Nanobody substitutions against a Eubacteriales relaxase

The target was a relaxase/mobilization nuclease domain-containing protein from Eubacteriales, possibly a single domain of it.

Target sequence: MAVNKTINKRTNTHGAMRNCIEYVLRQDKTSELLTYVTGPYCHNEINYDLVYRTFLEEKKMWNKDTGRMYAHNIISWHKDEQITPEQAFEFGKEFAENWFSGFQTLVAVHKDKDHIHCHLVTNSVSYEDGRK

Starting nanobody, numbered sequentially along the chain: QVQLQESGGGLVQPGGSLRLSCAASGSSSSILFAGWYRQAPGKQREPVAISISEDNLFYAEPVKGRFTISRDNAQNKVYLQMNSLKPEDTAVYYCWLLLRSSTPSSWGQGTQVTVSS

This is the structural model for those sequences.
């Protein structure tokens, strides 16, 4: 059974945002890593520094570099659901593009022993119009 | 090769109801993920409802409380029950499915829904 979890930890500092992005992108050491970023940035390369900087610059551009910095959602499937990392990734891309439209979202799929996890890290400021 | 066929669209008065249906053919595999999207003239396609499982459902804010996504896994069908329809719901509605045996996902051809007095 698929489970959606929103991570409700302190998300109001630049350091927390950087660490979350780095964490999500570094969990590819033991599983096949599939990554994608929505929006107008990072088209040729995805690494944590570039994603972090584009998140930050969007906030500065709209003068909204206060409060919540990002949202972190995880959708998980137990191994008994017999989903592949590629299927989870396709869902994650479609979900991010359509449900978080206008907000830069990092999508990464990780596999552990019992689960496949689709991580979604979404900027708190829209690249379209600066809304929160 | 999987093919999707939407049905149930049409013209309806404000406040009315429609039930959209989406049938998958060309595969006996069960539905893993299902969704409904819509596109109004001159606008980008937007999400309406997504079913990750029978019990894990997501709805776009404008349709919460009015629309219900459901599925019939035995018939490989997905439904969208649309109640209390408004003129702003006018759009072509698309079915999106990912079957357990398939990658990539599949899209239907769309069915027109028009809400007007």
């Amino acid at each position: 059974m698929a489970v959606n979890k929103t991570i409700n930890k302190r998300t109001n500092t630049h350091g927390a945002m950087r660490n979350c992005i780095e964490y999500v992108l570094r969990q590819d050491k033991t599983s096949e890593l599939l990554t994608y970023v929505t929006g107008p940035y990072c088209h040729n390369e995805i690494n944590y520094d570039l994603v972090y900087r584009t998140f930050l610059e969007e906030k500065k551009m709209w003068n909204k570099d206060t409060g919540r910095m990002y949202a972190h959602n995880i959708i998980s499937w137990h191994k008994d659901e017999q989903i592949t990392p590629e299927q989870a990734f396709e869902f994650g891309k479609e979900f991010a593009e359509n449900w978080f439209s206008g907000f830069q979202t990092l999508v990464a799929v990780h596999k552990d022993k019992d689960h496949i996890h689709c991580h979604l890290v979404t900027n708190s400021v829209s690249y379209e119009d600066g809304r929160k | 090769q999987v093919q999707l066929q939407e049905s149930g669209g049409g013209l309806v008065q404000p406040g009315g109801s429609l039930r959209l249906s989406c049938a998958a053919s060309g595969s006996s595999s069960s539905i893993l993920f299902a969704g409904w999207y819509r596109q109004a003239p001159g606008k980008q396609r937007e999400p309406v409802a997504i079913s990750i499982s029978e019990d894990n459902l997501f709805y776009a804010e404008p349709v919460k409380g009015r629309f219900t996504i459901s599925r019939d896994n035995a018939q490989n069908k997905v439904y969208l029950q649309m109640n209390s329809l408004k003129p702003e719901d006018t759009a072509v509605y698309y079915c999106w499915l990912l079957l357990r045996s398939s990658t990539p996902s599949s899209w239907g051809q769309g069915t027109q829904v028009t809400v007007s007095s």

All structures and outcomes here are predictions from a model, and none has been checked by experiment.

The first candidate, p.Arg100Leu in CDR3, was predicted to bind worse than the starting sequence. It traded a positive charge for a hydrophobic group, but neither nanobody could be placed reliably on the target, so no contact explained the difference.

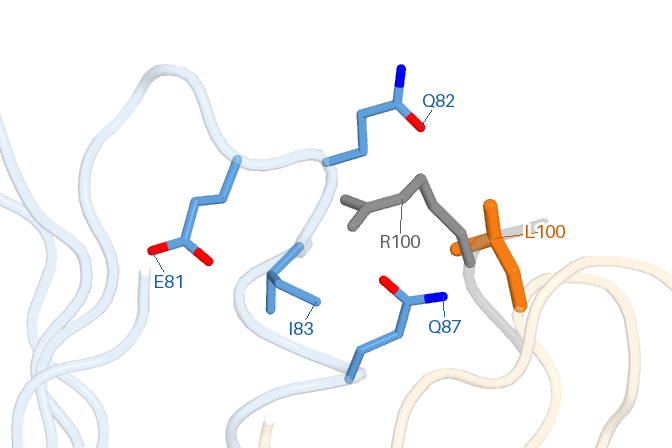
The p.Arg100Leu site with target Glu81, Gln82, Ile83 and Gln87, showing the old side chain in gray, the new one in orange and target residues in blue. In every panel, a dashed line is a polar contact in that particular model; the text follows the consensus of the predictions, so the two can differ.

With p.Tyr59Phe/p.Arg100Tyr, predicted affinity was also lower. CDR2 lost a hydroxyl and the CDR3 arginine became an aromatic residue, while the binding mode stayed undefined.

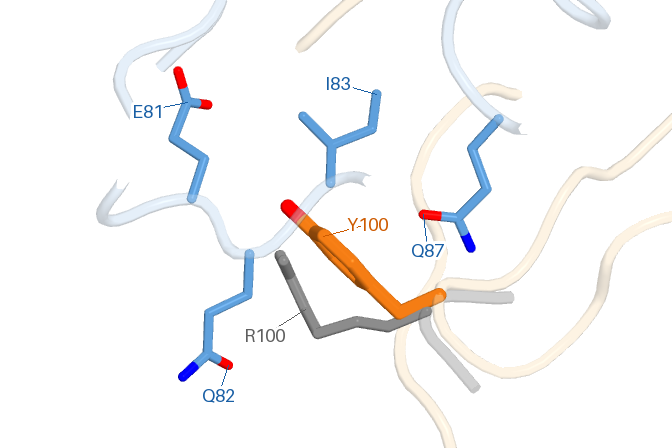
The p.Arg100Tyr substitution with target Glu81, Gln82, Ile83 and Gln87.

The predicted effect of p.Leu32Gln/p.Ile50Leu was negative. The pair made a CDR1 side chain polar and shifted the branch point of one in CDR2, again without a dependable complex to interpret.

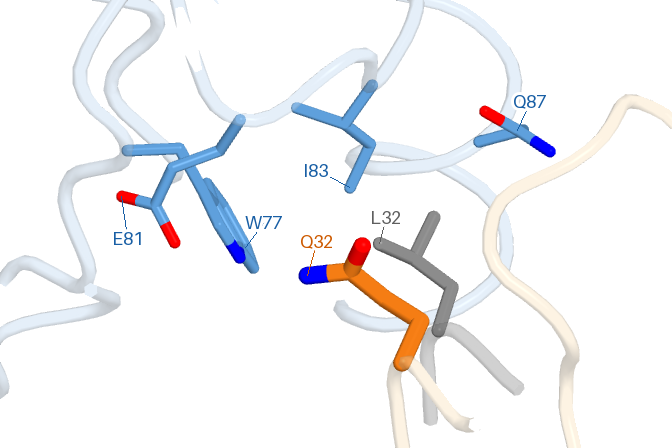
The p.Leu32Gln substitution with target Trp77, Glu81, Ile83 and Gln87.

For p.Phe33Ile/p.Phe58Ile, predicted binding was much stronger, and a well-defined complex emerged. Ile33 in CDR1 lay against target Trp77 and Phe91, while Ile58 in CDR2 met target Asn4, Phe95 and Trp99. Compact aliphatic side chains may have fitted this aromatic surface more easily than phenyl rings, although the two contributions could not be separated. This candidate became the parent sequence.

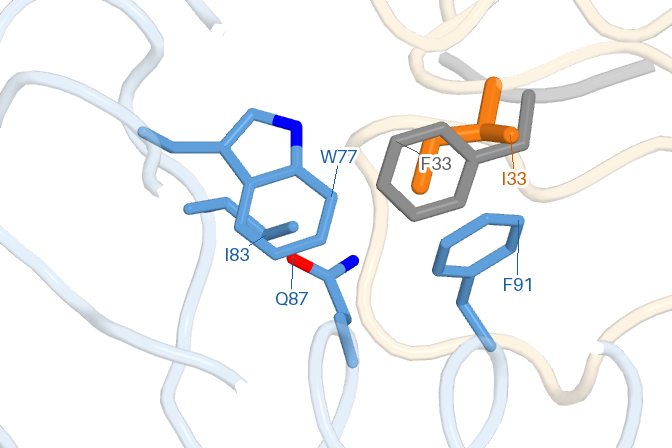
The p.Phe33Ile substitution with target Trp77, Ile83, Gln87 and Phe91.

Next, p.Leu32Tyr/p.Ser105Asn made the modelled interaction much weaker, and the placement became uncertain again. In the parent sequence, Leu32 had rested on target Ile83 and Gln87, and Ser105 in CDR3 had hydrogen-bonded to target Glu90 through both backbone and side chain. Either larger replacement could have disturbed a close fit.

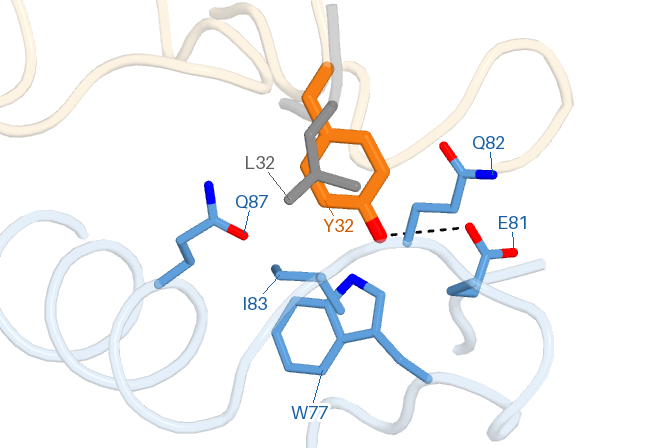
The p.Leu32Tyr substitution with target Trp77, Glu81, Gln82, Ile83 and Gln87.

Predicted affinity was higher with p.Asn56Leu in CDR2. The asparagine had touched only target Ala2, hydrogen-bonding to its backbone; leucine gave up that bond but lay along Ala2, Val3 and Asn4 of the N-terminal strand. Binder Ile52 moved from target Ala2 to Ile75 and Trp77, while binder Ile33 lost target Trp77 and binder Gln44 lost a hydrogen bond to target Ser101. The broader nonpolar contact apparently outweighed these losses, and Leu56 was carried forward.

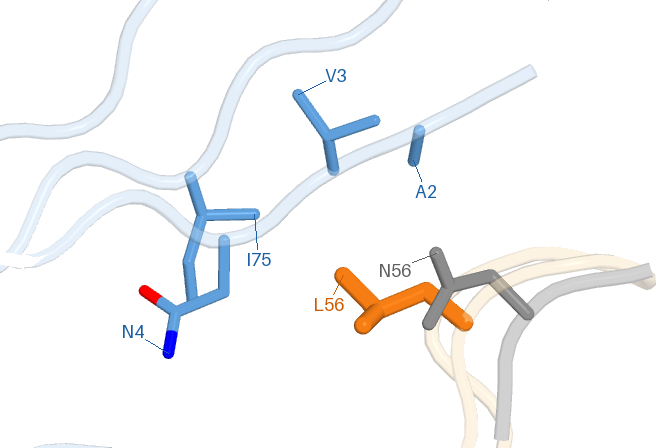
The p.Asn56Leu substitution with target Ala2, Val3, Asn4 and Ile75.

The candidate p.Leu56Phe/p.Leu98Ser was predicted to bind much worse. Phe56 reached the same three strand residues as leucine, but the short Ser98 in CDR3 failed to keep Leu98's contact with target Gln87. Binder Ile52 also lost a backbone hydrogen bond to target Trp77. Lost packing in CDR3, a ring displacing CDR2, or both might have been responsible.

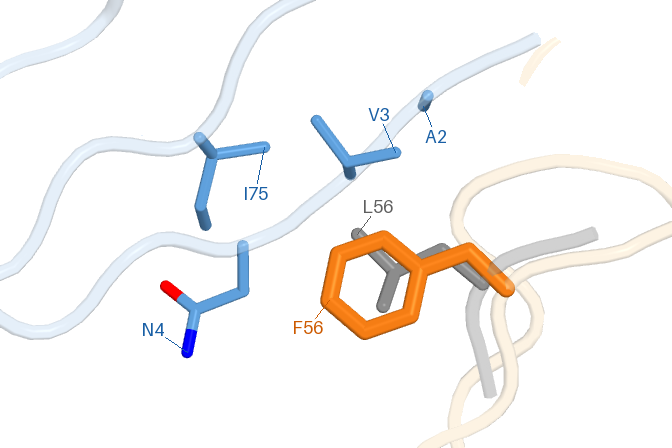
The p.Leu56Phe substitution with target Ala2, Val3, Asn4 and Ile75.

Combining p.Leu56Phe/p.Ser105Asn likewise gave much weaker predicted binding. This time Phe56 retained only target Asn4, and Asn105 merely grazed target Glu90 and Glu94, without serine's hydrogen bonds to Glu90. The backbone bond from binder Ile52 to target Trp77 disappeared in both Phe56 candidates, suggesting that the ring disturbed its neighbors, but neither substitution was tested alone.

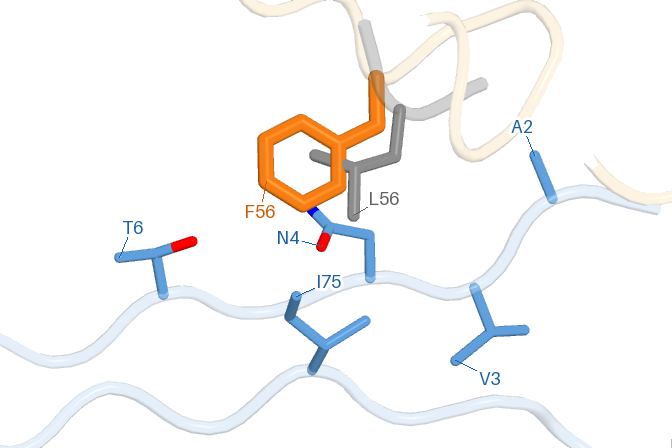
The p.Leu56Phe substitution with target Ala2, Val3, Asn4, Thr6 and Ile75.

With p.Ser30Pro/p.Pro104Lys, the modelled interaction got stronger. Position 30 in CDR1 made no lasting target contact before or after, and Lys104 in CDR3, like the proline, only brushed target Glu90. Elsewhere, binder Leu32 gained contact with target Ile83, binder Leu98 reached target Glu90, and the backbone of binder Ser102 hydrogen-bonded to target Gln87, although the Ile52 backbone bond was lost. Moving a proline between loops may have altered their shapes, and lysine may have suited the acidic helix nearby. Both substitutions entered the parent sequence.

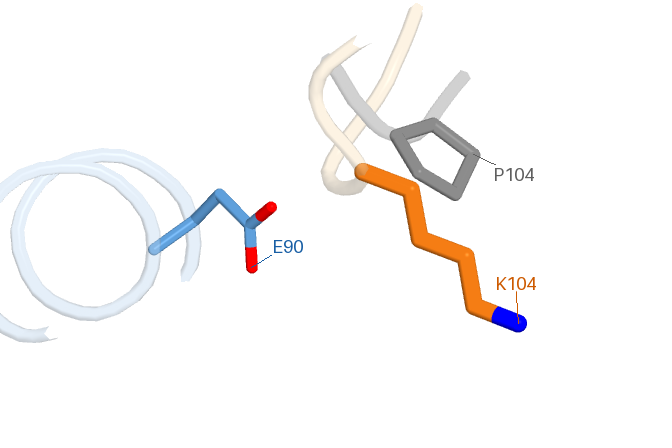
The p.Pro104Lys substitution with target Glu90.

Predicted affinity was essentially unchanged by p.Thr103Ser in CDR3. Threonine had leaned on target Glu86, whereas serine, a methyl group smaller, only skimmed Glu86, Gln87 and Glu90. Binder Trp96 also lost contact with target Phe91. These differences seemed to matter little, and Thr103 stayed.

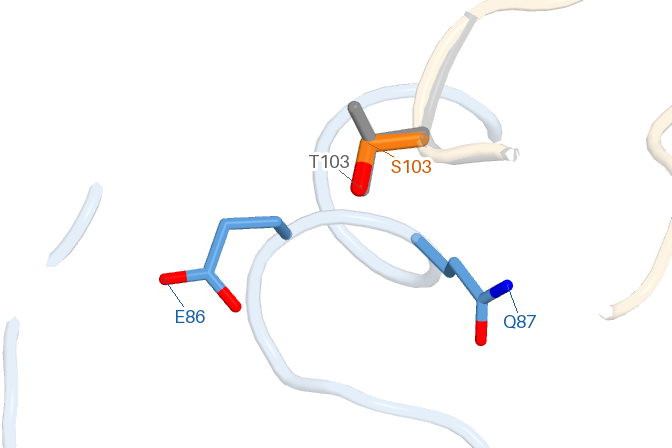
The p.Thr103Ser substitution with target Glu86 and Gln87.

For p.Leu32Tyr/p.Ser53Tyr, the predicted effect was strongly negative. Tyr32 kept leucine's partners, target Ile83 and Gln87, and added contact with Gln82, including a hydrogen bond to its backbone. Tyr53 in CDR2 pressed against target Glu81, which serine had scarcely reached, and binder Asp55 picked up target Met1. However, binder Arg100 lost its hydrogen bond to the target Glu81 backbone, and binder Leu98 left target Glu90. The added bulk may have won local contacts at the expense of CDR3.

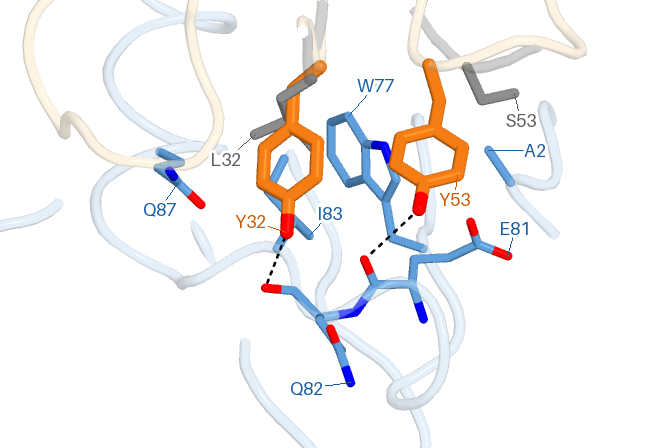
The p.Leu32Tyr/p.Ser53Tyr substitutions with target Ala2, Trp77, Glu81, Gln82, Ile83 and Gln87.

Predicted binding stayed about level with p.Ser28Asp/p.Pro30Gly. Neither CDR1 position engaged the target steadily in either version. Binder Ile52 recovered its backbone bond to target Trp77, while binder Asp55 came near the similarly charged target Glu81, perhaps offsetting it. Proline thus seemed dispensable at position 30, but the parent sequence was kept.

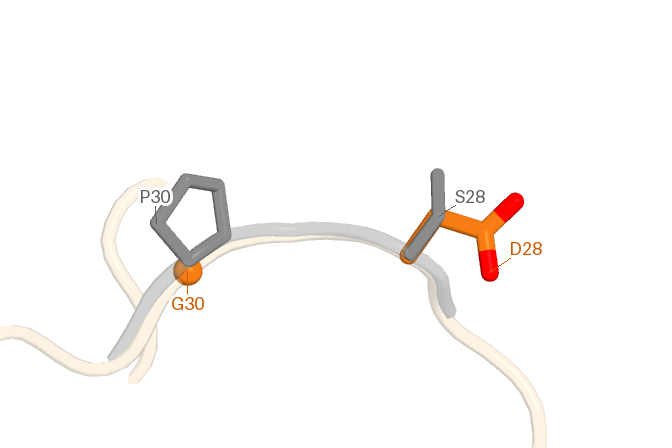
The p.Ser28Asp/p.Pro30Gly substitutions, with no target residue close enough to be drawn.

The modelled interaction got weaker with p.Leu56Asn/p.Lys104Arg. Arg104 remained as marginal to target Glu90 as lysine had been. Asn56 regained its bond to the target Ala2 backbone but gave up Val3 and Asn4, and the neighboring changes seen with leucine reversed, including binder Ile52's contacts with target Ile75 and Trp77. Binder Tyr37 also lost a hydrogen bond to target Trp99. Given the earlier single substitution, position 56 was the likelier cause.

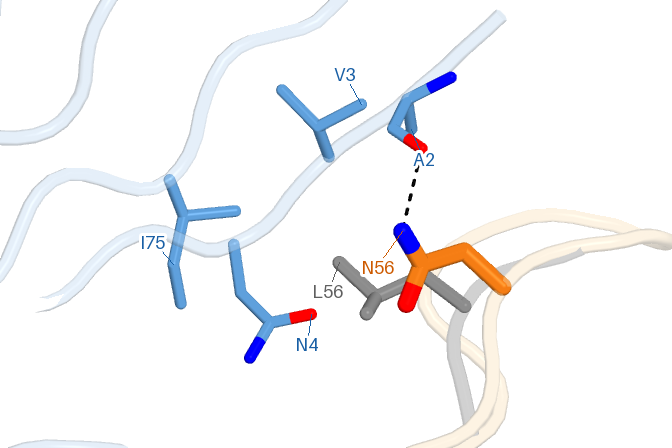
The p.Leu56Asn substitution with target Ala2, Val3, Asn4 and Ile75.

Predicted affinity was much lower for p.Leu98Trp/p.Arg100Leu. Trp98 contacted target Glu90 and Phe91 in place of Gln87 and Glu90. Leu100 preserved the main-chain bond to target Gln87 but, lacking a side-chain donor, lost arginine's bond to the Glu81 backbone. Binder Trp96 and Ser105 gained hydrogen bonds to target Glu94, yet binder Leu32, Tyr37 and Thr103 lost interactions with target Gln87, Trp99 and Glu86, respectively. This suggested that the nanobody had shifted along the helix.

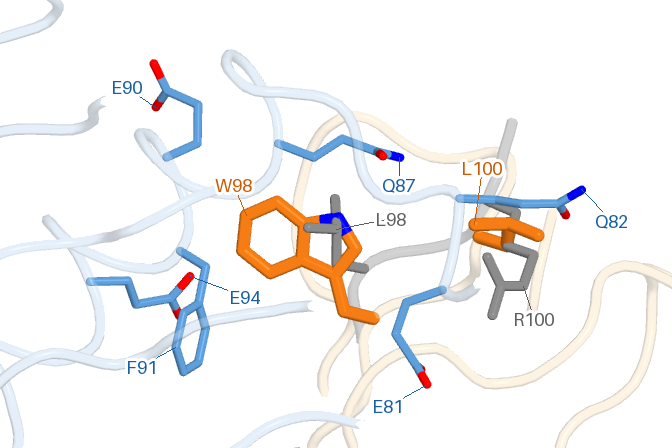
The p.Leu98Trp/p.Arg100Leu substitutions with target Glu81, Gln82, Gln87, Glu90, Phe91 and Glu94.

Restoring the original rings with p.Ile33Phe/p.Ile58Phe made predicted binding much weaker. Each phenylalanine kept isoleucine's partners and added one, target Trp77 for Phe33 and target Asn4 for Phe58. Meanwhile binder Tyr37 lost its bond to target Trp99, and binder Trp96 lost target Phe91. The rings probably kept the surrounding surfaces from fitting closely, despite touching more residues themselves.

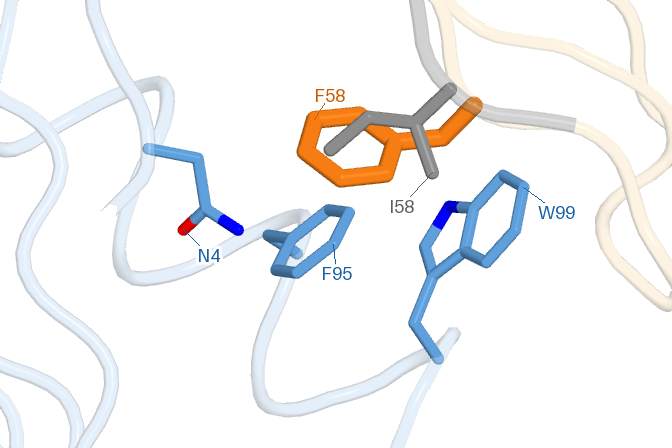
The p.Ile58Phe substitution with target Asn4, Phe95 and Trp99.

The best design overall carried p.Ser30Pro/p.Phe33Ile/p.Asn56Leu/p.Phe58Ile/p.Pro104Lys. It was predicted to bind much better than the starting nanobody, with a confidently modelled interface.

Final sequence: QVQLQESGGGLVQPGGSLRLSCAASGSSSPILIAGWYRQAPGKQREPVAISISEDLLIYAEPVKGRFTISRDNAQNKVYLQMNSLKPEDTAVYYCWLLLRSSTKSSWGQGTQVTVSS

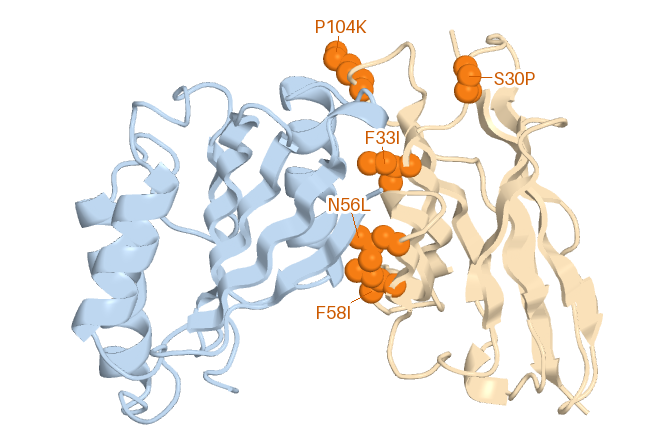
The whole final complex, with the target in pale blue, the binder in pale orange and side chains that differ from the start as orange spheres.

Taken together, the predictions favored medium-sized aliphatic side chains against the target's aromatic surface. Binder Ile33, Ile50, Ile52 and Ile58 together covered target Trp77, Phe91, Phe95 and Trp99, and Leu56 extended the contact along the N-terminal strand. Framework Tyr37, Arg45 and Pro47, untested by substitution, held the end of the helix at target Asn98 and Trp99, with binder Trp96 against target Phe91 and Glu94.

On the more polar side, the predictions favored keeping binder Leu32 and Leu98 against target Gln87, Arg100 as a donor to the target Glu81 backbone, and a small hydroxyl at position 105 for target Glu90. Binder positions 28, 30 and 103 appeared tolerant. The changes to avoid, mostly judged from paired substitutions, were aromatic rings at binder positions 32, 33, 53, 56, 58 and 98, polar residues in place of the interface leucines, and replacements that cost Arg100 or Ser105 their hydrogen bonds.